Fitting an antibody to a DinB-like protein

The surface this antibody covers is a patch of helices and neighbouring loops on a DinB-like domain-containing protein from the Terrabacteria group. Every structure and binding outcome described here is computed rather than measured.

Target sequence: MDAYDWLLEHVDRTYQKGNWAGTGVRPALEGVSAELAAWRPHPEQHTIAEIALHMAYWKDAVGARLAERPWTYDEEQNWRPVTVTAQGWTRVLSELQTAHEGLMRDLRALSSTQLMAAVGPTPGGPTRELRTIDLVVDIATHDHYHAAQIFVLKRLYGGPGGAAA

Starting antibody Fv: VH: EVQLVESGGGLVQPGGSLRLSCAASGFTLSGSKMHWVRQAPGKGLEWVASISGSGKSTSYADSVKGRFTISADTSKNTAYLQMNSLRAEDTAVYYCARLYKYDRFTGELSEYWGQGTLVTVSS VL: DIQMTQSPSSLSASVGDRVTITCRASQSGGRALAWYQQKPGKAPKLLIYSASILQSGVPSRFSGSRSGTDFTLTISSLQPEDFATYYCQQIPFWTVPGTFGQGTKVEIK

Predicted starting complex, target first:
């Protein structure tokens, strides 16, 4: 296994399971009901549903950058408002899964020599020039960052795994 | 079938105003970023303005900032370009377009343009 | 701002000729690049995106390639319906749609 194969495995495992540093996105979303996904404990706190769509949006953005597809930043899609019903929550989970699978497909299409190539600034991100490998590592880090937020919201909510009422 | 139909072009004097409309069918405007692109006679393409599907986020080329306003009415599935303080150099065919729509399920990129509407600014 | 310089500005060719149009970006950077075809009195039509991917329904005689900041559109065997003006466009991720090239008019002899 070369470093490229390891990097692909790292990105996917961070979403599917987690790693030594922390638990991943799918375990964080396990057991989340539509009611919990819509819960907003504070006006400035994003809901779990909003966080999931935000992760999906940036997986799509990174995939487009890796594949050099046209992409136009849309501030409204960064934190998309969503009506969360049971069906709506199922669709949110499907969107995130599809975005992750698309990202993995775009990553597998790269050669290992492309990892060090410049990709230019990322919309909404740092203004410094990034390399492909920086973007790939950062999207996996983004998964852990939001998985941690999701676990905190679950613990604060009055159901299983949350804070006691 | 996706279709974009521009209207509202015509002859206007310098300093005048016009409002262009872009009626969309075959998709909902609320989920799509829309663009206006113009082409002066015998010249190339120039991006003019963009609006988010909700109508809340807008962008303008420097050449039209402060004079043009892009808007959308999602209930009518129509985008608009209000053009004020028109100048001779604004003379062009104006296209509306839905650009760069990637469908993650099919892996396909879609892009649609209207037929264009001519704006002539002349005394 | 990234400037796109197309060459040639016009060309004349016979049916069956191989035609090559070049677009050069003023800066390097992994931005998406698109090629458009526009016939007189019509809206532009997307031919190629991501430098080399053919849009659905575009004939296989069209191809695109990239070498650094140089992008090439090739028509392997020119057909009468290929009389048109061709534009490149590089689309920045951060900002609004990028600058179009100035265009290349292809005339059939």
């Amino acid at each position: 296994m070369d470093a490229y194969d390891w990097l692909l495995e790292h990105v996917d495992r961070t979403y599917q399971k987690g790693n030594w540093a922390g638990t991943g996105v799918r375990p964080a979303l396990e057991g989340v009901s539509a009611e919990l996904a819509a819960w907003r404990p504070h006006p400035e706190q994003h809901t779990i549903a909003e966080i999931a769509l935000h992760m999906a949006y940036w997986k799509d953005a990174v995939g487009a950058r890796l594949a050099e597809r046209p992409w136009t930043y849309d501030e409204e899609q960064n934190w998309r408002p969503v009506t969360v019903t049971a069906q709506g929550w199922t669709r949110v989970l499907s969107e995130l899964q599809t975005a992750h699978e698309g990202l993995m497909r775009d990553l597998r299409a790269l050669s290992s020599t492309q990892l060090m190539a410049a990709v230019g600034p990322t919309p909404g991100g740092p203004t410094r020039e990034l390399r492909t490998i920086d973007l790939v590592v950062d999207i996996a880090t983004h998964d852990h960052y939001h998985a941690a937020q999701i676990f905190v919201l679950k613990r604060l909510y009055g159901g299983p795994g949350g804070a006691a009422a | 079938e996706v279709q974009l139909v521009e209207s509202g072009g015509g002859l206007v004097q310098p300093g005048g105003s016009l409002r262009l409309s872009c009626a969309a069918s075959g998709f909902t405007l609320s989920g799509s970023k829309m663009h206006w692109v113009r082409q002066a006679p015998g010249k190339g393409l120039e991006w003019v303005a963009s609006i988010s599907g909700s109508g809340k986020s807008t962008s303008y080329a420097d050449s039209v900032k402060g004079r043009f306003t892009i808007s959308a009415d999602t209930s009518k599935n129509t985008a608009y370009l209000q053009m004020n303080s028109l100048r001779a150099e604004d003379t062009a065919v104006y296209y509306c377009a839905r650009l760069y729509k990637y469908d993650r399920f099919t892996g396909e990129l879609s892009e649609y343009w209207g037929q264009g509407t001519l704006v002539t600014v002349s005394s | 701002d990234i400037q796109m310089t197309q060459s040639p500005s016009s060309l004349s060719a016979s049916v069956g000729d191989r035609v090559t149009i070049t677009c050069r970006a003023s800066q390097s950077g992994g931005r998406a690049l698109a090629w458009y075809q526009q016939k007189p009195g019509k809206a532009p039509k997307l031919l190629i995106y991501s430098a080399s991917i053919l849009q659905s329904g575009v004939p296989s005689r069209f191809s695109g390639s990239r070498s650094g900041t140089d992008f090439t559109l090739t028509i392997s065997s020119l057909q009468p319906e290929d009389f048109a003006t061709y534009y490149c466009q590089q689309i920045p991720f951060w900002t609004v749609p990028g600058t179009f090239g100035q265009g290349t008019k292809v005339e059939i002899k």

The prefixes H: and L: mark the binder's heavy and light chains, and numbered residues without a prefix are the target's. Numbering is sequential along each chain. Each step mutates the working design, the best so far, and is compared with it.

Step 1. The starting design has no reliable pose from which to read contacts. Do L to G at position H:99, Y to F at H:100 and G to Y at L:30 disrupt association with the target? Prediction: Yes, association is disrupted, and the mutations are dropped. The variant's pose is also uncertain, so no contact explains why.

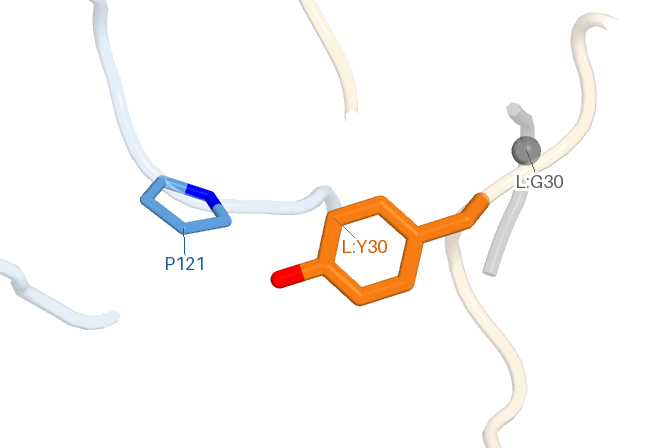
G to Y at L:30 near P121, with the old binder laid onto the new pose, the old residue gray, the new one orange and target residues blue. In every panel, a dashed line is a polar contact in that particular model; the text follows the consensus of the predictions, so the two can differ.

Step 2. Statement: G to W at position H:53, A to D at L:32 and F to Y at L:93 would impair recognition. True? Prediction: True, recognition would be impaired, and the starting design stays. The set adds bulk, a negative charge and a hydroxyl, but without a dependable pose none can be blamed.

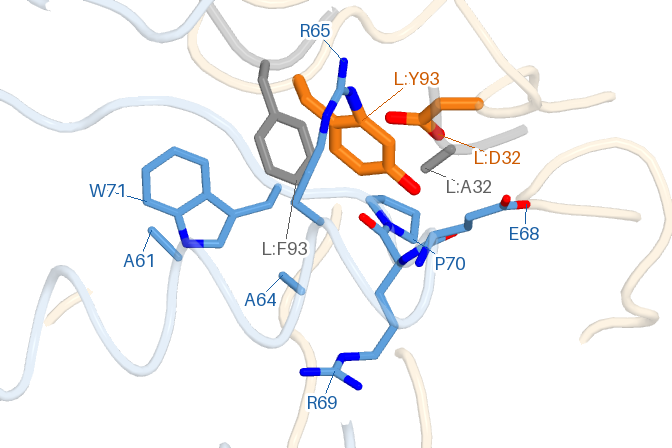
F to Y at L:93 and A to D at L:32, with A61, R65, E68, P70 and W71.

Step 3. Do G to T at position H:55, F to V at H:105 and F to Y at L:93 tend to improve or spoil binding? Prediction: They tend to spoil it and are discarded. Tyrosine at L:93 has now been in two losing sets, though never alone or in a trustworthy pose.

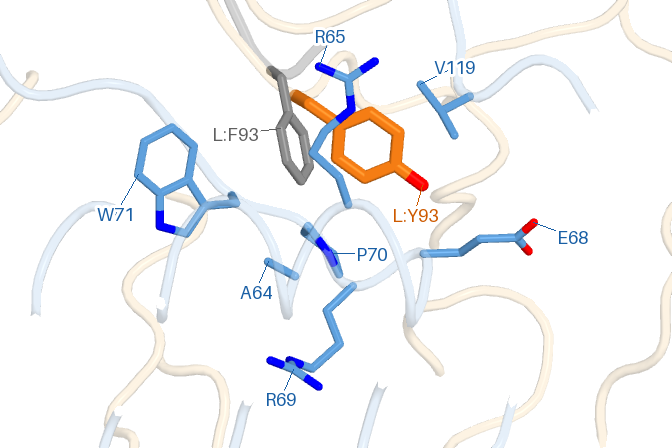
F to Y at L:93, with A64, R65, W71 and V119.

Step 4. Do K to E at position H:33, Y to R at both H:100 and H:102, and P to Y at L:92 reduce affinity? Prediction: Yes, they reduce it, and none is kept. Trading two CDR-H3 rings for positive charges may be costly, but the pose remains too doubtful to say.

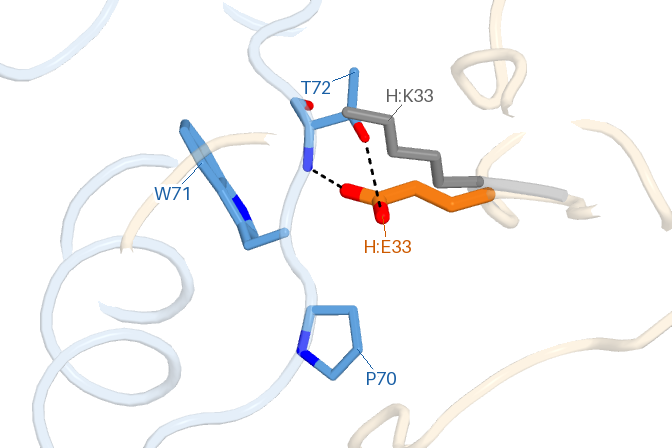
K to E at H:33 near P70, W71 and T72, with the old binder laid onto the new pose.

Step 5. Do G to H at position H:55, R to K at H:104, F to Q at H:105 and A to V at L:32 disrupt association? Prediction: Yes, association is disrupted, so the working design stands. Again, no settled interface offers a reason.

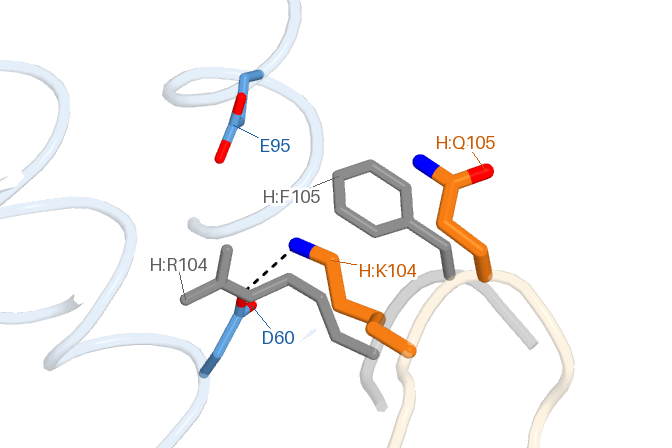
R to K at H:104 and F to Q at H:105 near D60 and E95, with the old binder laid onto the new pose.

Step 6. Statement: S to Y at position H:52, P to F at L:92, F to V at L:93 and W to T at L:94 would impair recognition. True? Prediction: True, recognition would suffer, and the set is dropped. Replacing three consecutive residues could reshape CDR-L3, although no reliable pose supports that guess.

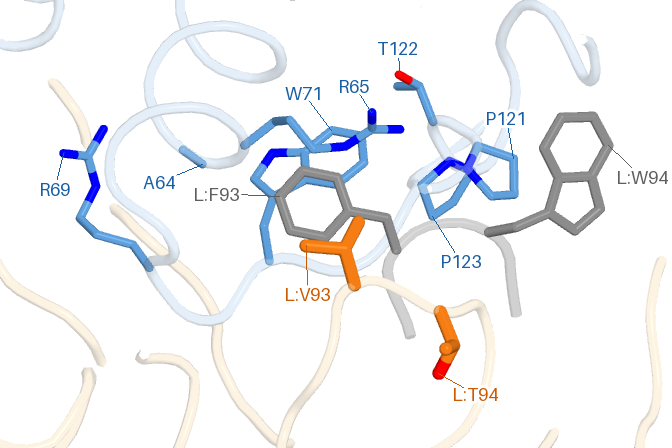
F to V at L:93 and W to T at L:94, with R65, W71, P121, T122 and P123.

Step 7. Do S to N at position H:32, Y to F at H:100, F to Y at H:105 and V to P at L:96 tend to improve or spoil binding? Prediction: They tend to improve it, and all four enter the working design. A credible pose appears, with CDR-H3 resting H:F100 against P70 and H:Y105 against the helical T98. H:N32 and L:P96 make no lasting contact. An aromatic face suits proline's nonpolar ring, but H:F100 was also in the losing set of step 1, so it cannot be credited alone.

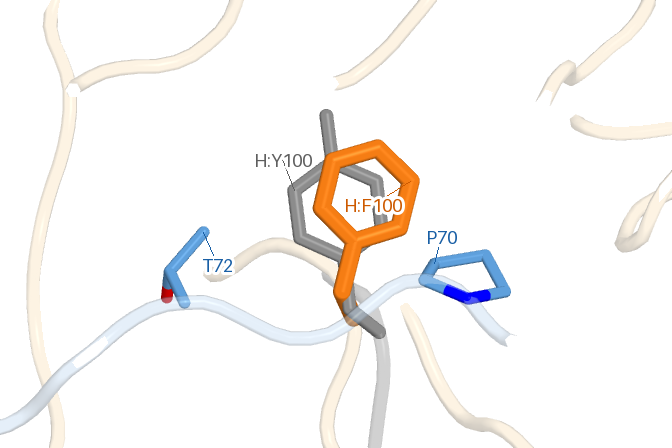
Y to F at H:100, with P70 and T72.

Step 8. H:L99 and H:E111 have no consistent target contact, while L:G30 in CDR-L1 grazes R65, E68 and A118. Do L to G at position H:99, E to H at H:111 and G to Y at L:30 reduce affinity? Prediction: No, they raise it greatly, and all are kept. L:Y30 lies against R65, E68 and V119 and hydrogen-bonds to the R69 backbone, plausibly filling space that glycine left empty. The two heavy-chain positions still make no regular contact. Elsewhere, H:K33 meets D74, H:Y105 hydrogen-bonds to T98 and the H:R104 backbone to R105, while L:F93 leaves A64 and L:W94 leaves W71 and P121. Two of these mutations lost in step 1, suggesting that their value depends on the surrounding sequence.

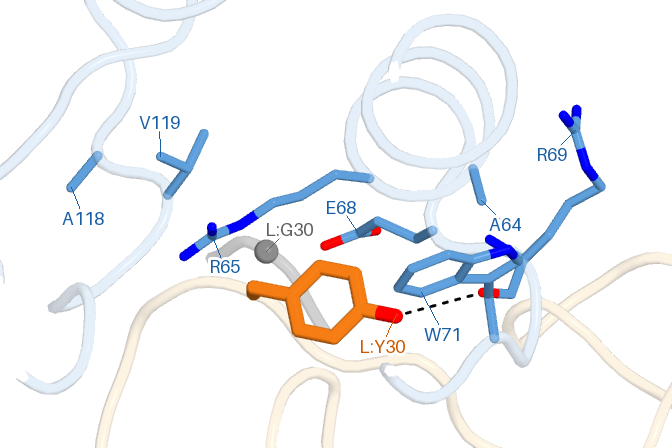
G to Y at L:30, with R65, E68, R69, A118 and V119.

Step 9. H:Y105 touches and hydrogen-bonds to T98, framework residue L:Y49 leans on P70, and the L:P92 backbone hydrogen-bonds to T72. Do Y to F at position H:105, Y to H at L:49 and P to T at L:92 disrupt association? Prediction: Yes, severely, and they are discarded. H:F105 still touches T98 but lacks the hydroxyl to bond with it. L:H49 stays on P70, while L:T92 only brushes W71. The H:K33 contact with D74 and a bond from the L:R31 backbone to E68 also disappear. Lost hydrogen bonds are a likely cause.

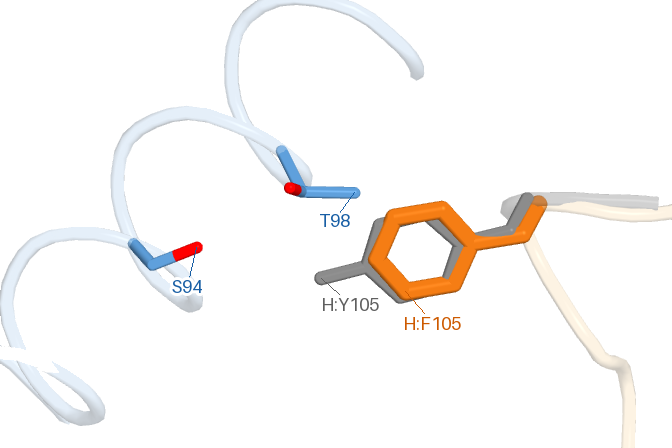
Y to F at H:105, with S94 and T98.

Step 10. H:G53 grazes E76, H:F100 rests on P70 and L:T95 brushes T72. H:R104 lies along D60, T98 and A99, forms a salt bridge with D60 and bonds through its backbone to R105. Statement: G to Y at position H:53, F to Y at H:100, R to F at H:104 and T to S at L:95 would impair recognition. True? Prediction: True, recognition would be impaired, and none is retained. H:F104 shifts to G102 and R105, H:Y100 stays on P70, H:Y53 skims E76 and Q77, and L:S95 loses touch. The backbone bonds from L:R31 to E68 and L:P92 to T72 also go. Phenylalanine cannot pair with D60's negative charge, which probably contributes.

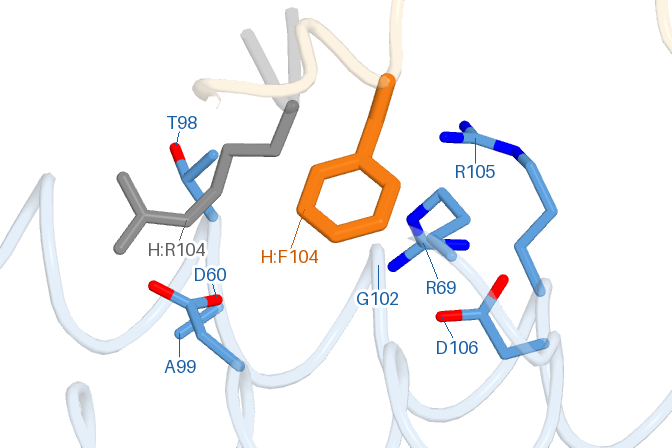
R to F at H:104, with D60, T98, A99, G102 and R105.

Step 11. H:S52 in CDR-H2 hydrogen-bonds to E76, H:S57 has no regular partner, and L:I91 presses on P70. Do S to T at position H:52, S to A at H:57 and I to V at L:91 tend to improve or spoil binding? Prediction: They tend to spoil it and are dropped. H:T52 keeps the bond and adds packing against E76, H:A57 grazes E75, and L:V91 still meets P70. Valine may cover the proline less fully, but the contacts do not clearly explain the loss.

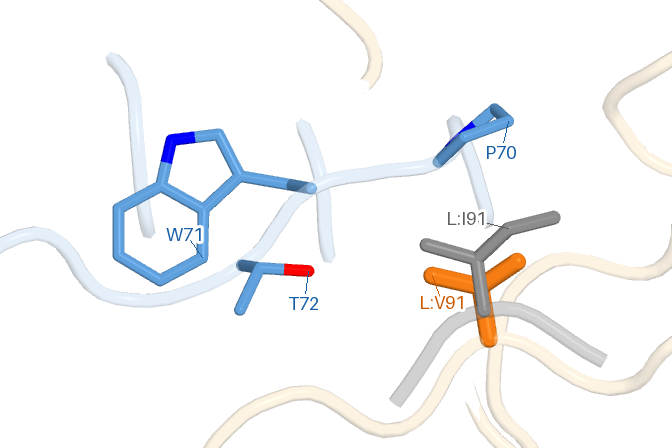
I to V at L:91, with P70, W71 and T72.

Step 12. H:K33 touches D74 and the L:P92 backbone bonds to T72, while L:Y30 engages R65, E68, V119 and the R69 backbone. Do K to R at position H:33, Y to G at L:30 and P to G at L:92 reduce affinity? Prediction: Yes, sharply, so the working design is unchanged. H:R33 moves to T72 and bonds to the Y73 backbone, but both glycines make only glancing contacts. Hydrogen bonds from H:S52, H:Y105 and the H:R104 backbone vanish too. Removing tyrosine's bulk and proline's stiffness may loosen the whole interface.

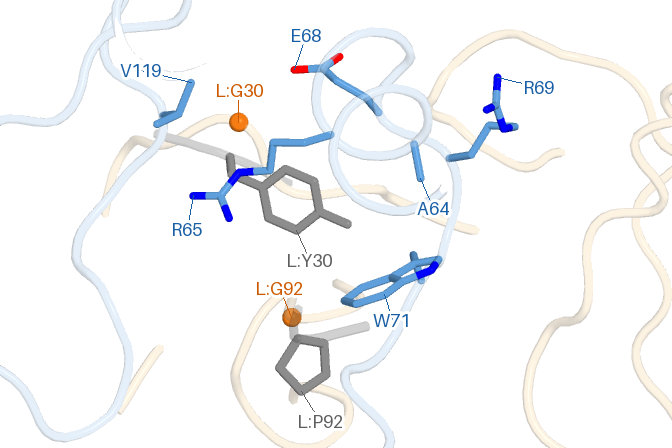
Y to G at L:30 and P to G at L:92, with R65, E68, R69, W71 and V119.

Step 13. H:K33 and L:Y30 start with those same partners, and L:A32 sits against P70. Do K to E at position H:33, Y to N at L:30 and A to D at L:32 disrupt association? Prediction: Yes, badly, and the set is rejected. No reliable pose remains. Plausibly, glutamate repels D74, aspartate is costly to bury against proline, and asparagine cannot replace the ring. Each acidic mutation also appeared in an earlier losing set, though neither is tested alone.

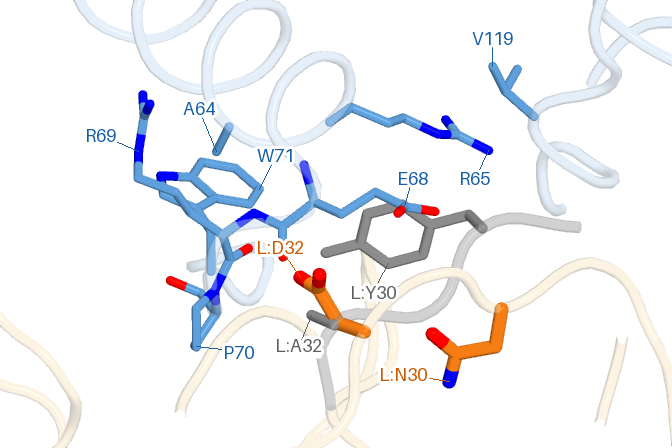
Y to N at L:30 and A to D at L:32 near R65, E68, P70 and V119, with the variant laid onto the earlier design's pose.

Step 14. H:K33 touches D74, while L:I53 and L:P97 have no consistent target contact. Statement: K to R at position H:33, I to T at L:53 and P to R at L:97 would impair recognition. True? Prediction: Not true; recognition would improve, and all three join the working design. H:R33 only skims T72, Y73 and D74, and the other two gain no partner, so the contacts leave the gain unexplained. The result suggests that H:R33 was not the main problem in step 12.

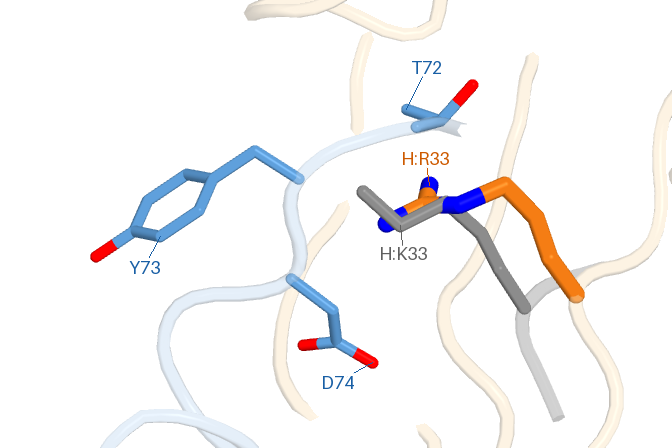
K to R at H:33, with T72, Y73 and D74.

Step 15. The L:R31 backbone bonds to E68, and L:T95 brushes T72. L:F93 nestles among A61, R65 and W71 and shares a backbone-to-backbone hydrogen bond with Y73. Do R to N at position L:31, F to E at L:93 and T to N at L:95 tend to improve or spoil binding? Prediction: They tend to spoil it greatly and are discarded. L:E93 keeps R65, W71 and the Y73 bond, and even forms a salt bridge with R65, but loses A61. L:N31 merely grazes E68, L:N95 still brushes T72, and the H:S54 backbone gains a bond to E76. The new polar contacts apparently cannot repay the lost aromatic packing and E68 bond.

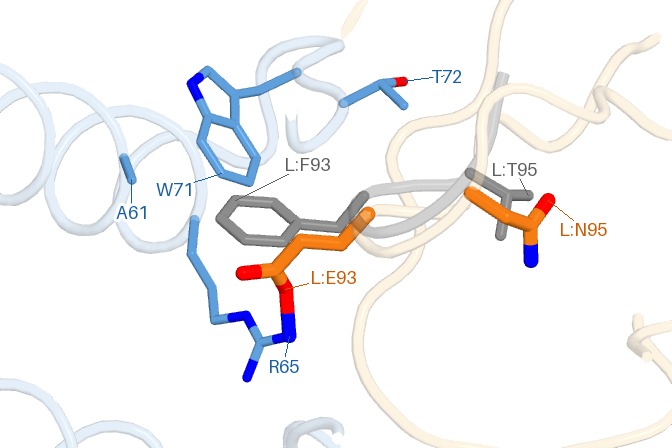
F to E at L:93 and T to N at L:95, with A61, R65, W71 and T72.

Step 16. H:S54 hydrogen-bonds to E76, H:F100 rests on P70 and H:Y102 lies against R69. Do S to G at position H:54, F to M at H:100 and Y to S at H:102 reduce affinity? Prediction: Yes, they reduce it steeply, and none is kept. The binder can no longer be placed reliably. Two rings and a hydrogen-bond donor disappear together, which may remove too much support along the target loop.

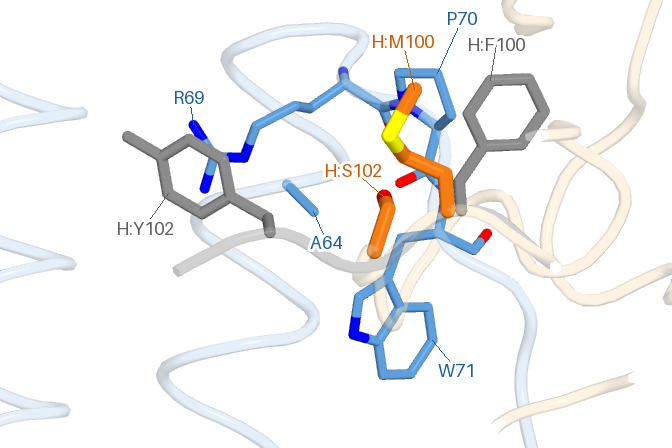
Y to S at H:102 and F to M at H:100 near R69, P70 and W71, with the variant laid onto the earlier design's pose.

The best design overall comes from step 14 and carries the mutations of steps 7, 8 and 14. It is predicted to bind far better than the start, with moderate confidence in its modelled interface.

Final design: VH: EVQLVESGGGLVQPGGSLRLSCAASGFTLSGNRMHWVRQAPGKGLEWVASISGSGKSTSYADSVKGRFTISADTSKNTAYLQMNSLRAEDTAVYYCARGFKYDRYTGELSHYWGQGTLVTVSS VL: DIQMTQSPSSLSASVGDRVTITCRASQSGYRALAWYQQKPGKAPKLLIYSASTLQSGVPSRFSGSRSGTDFTLTISSLQPEDFATYYCQQIPFWTPRGTFGQGTKVEIK

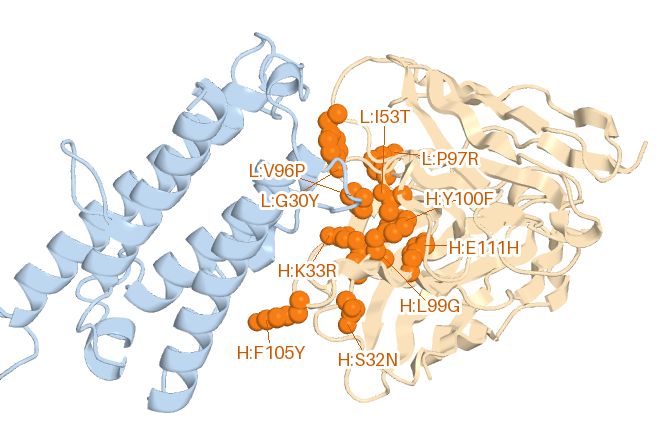
The whole final complex, with the target pale blue, the binder pale orange and side chains that differ from the start as orange spheres.

The predictions favor a binder that surrounds P70 with nonpolar and aromatic side chains: H:F100, H:L109, L:Y49, L:I91 and the small L:A32. Further rings cover the nearby surface, with H:Y102 on R69, L:Y30 on E68 and V119, L:F93 among A61, R65 and W71, and L:W94 against W58, R65, Y73, T122 and P123.

Around that core, they favor matched polar partners. H:R104 pairs with D60 and framework L:R66 with E68, while H:Y105 offers its hydroxyl to T98. Serines at H:52, H:54 and H:57, the last through its backbone, hydrogen-bond to E76 beside H:K56, and L:S50 and the L:R31 backbone help hold E68.

They disfavor acidic residues at H:33, L:32 and L:93, loss of the rings at H:100, H:102 and L:30, and replacement of H:R104, H:Y105 or L:P92. Because every mutation came with others, each of these preferences is an inference from combinations.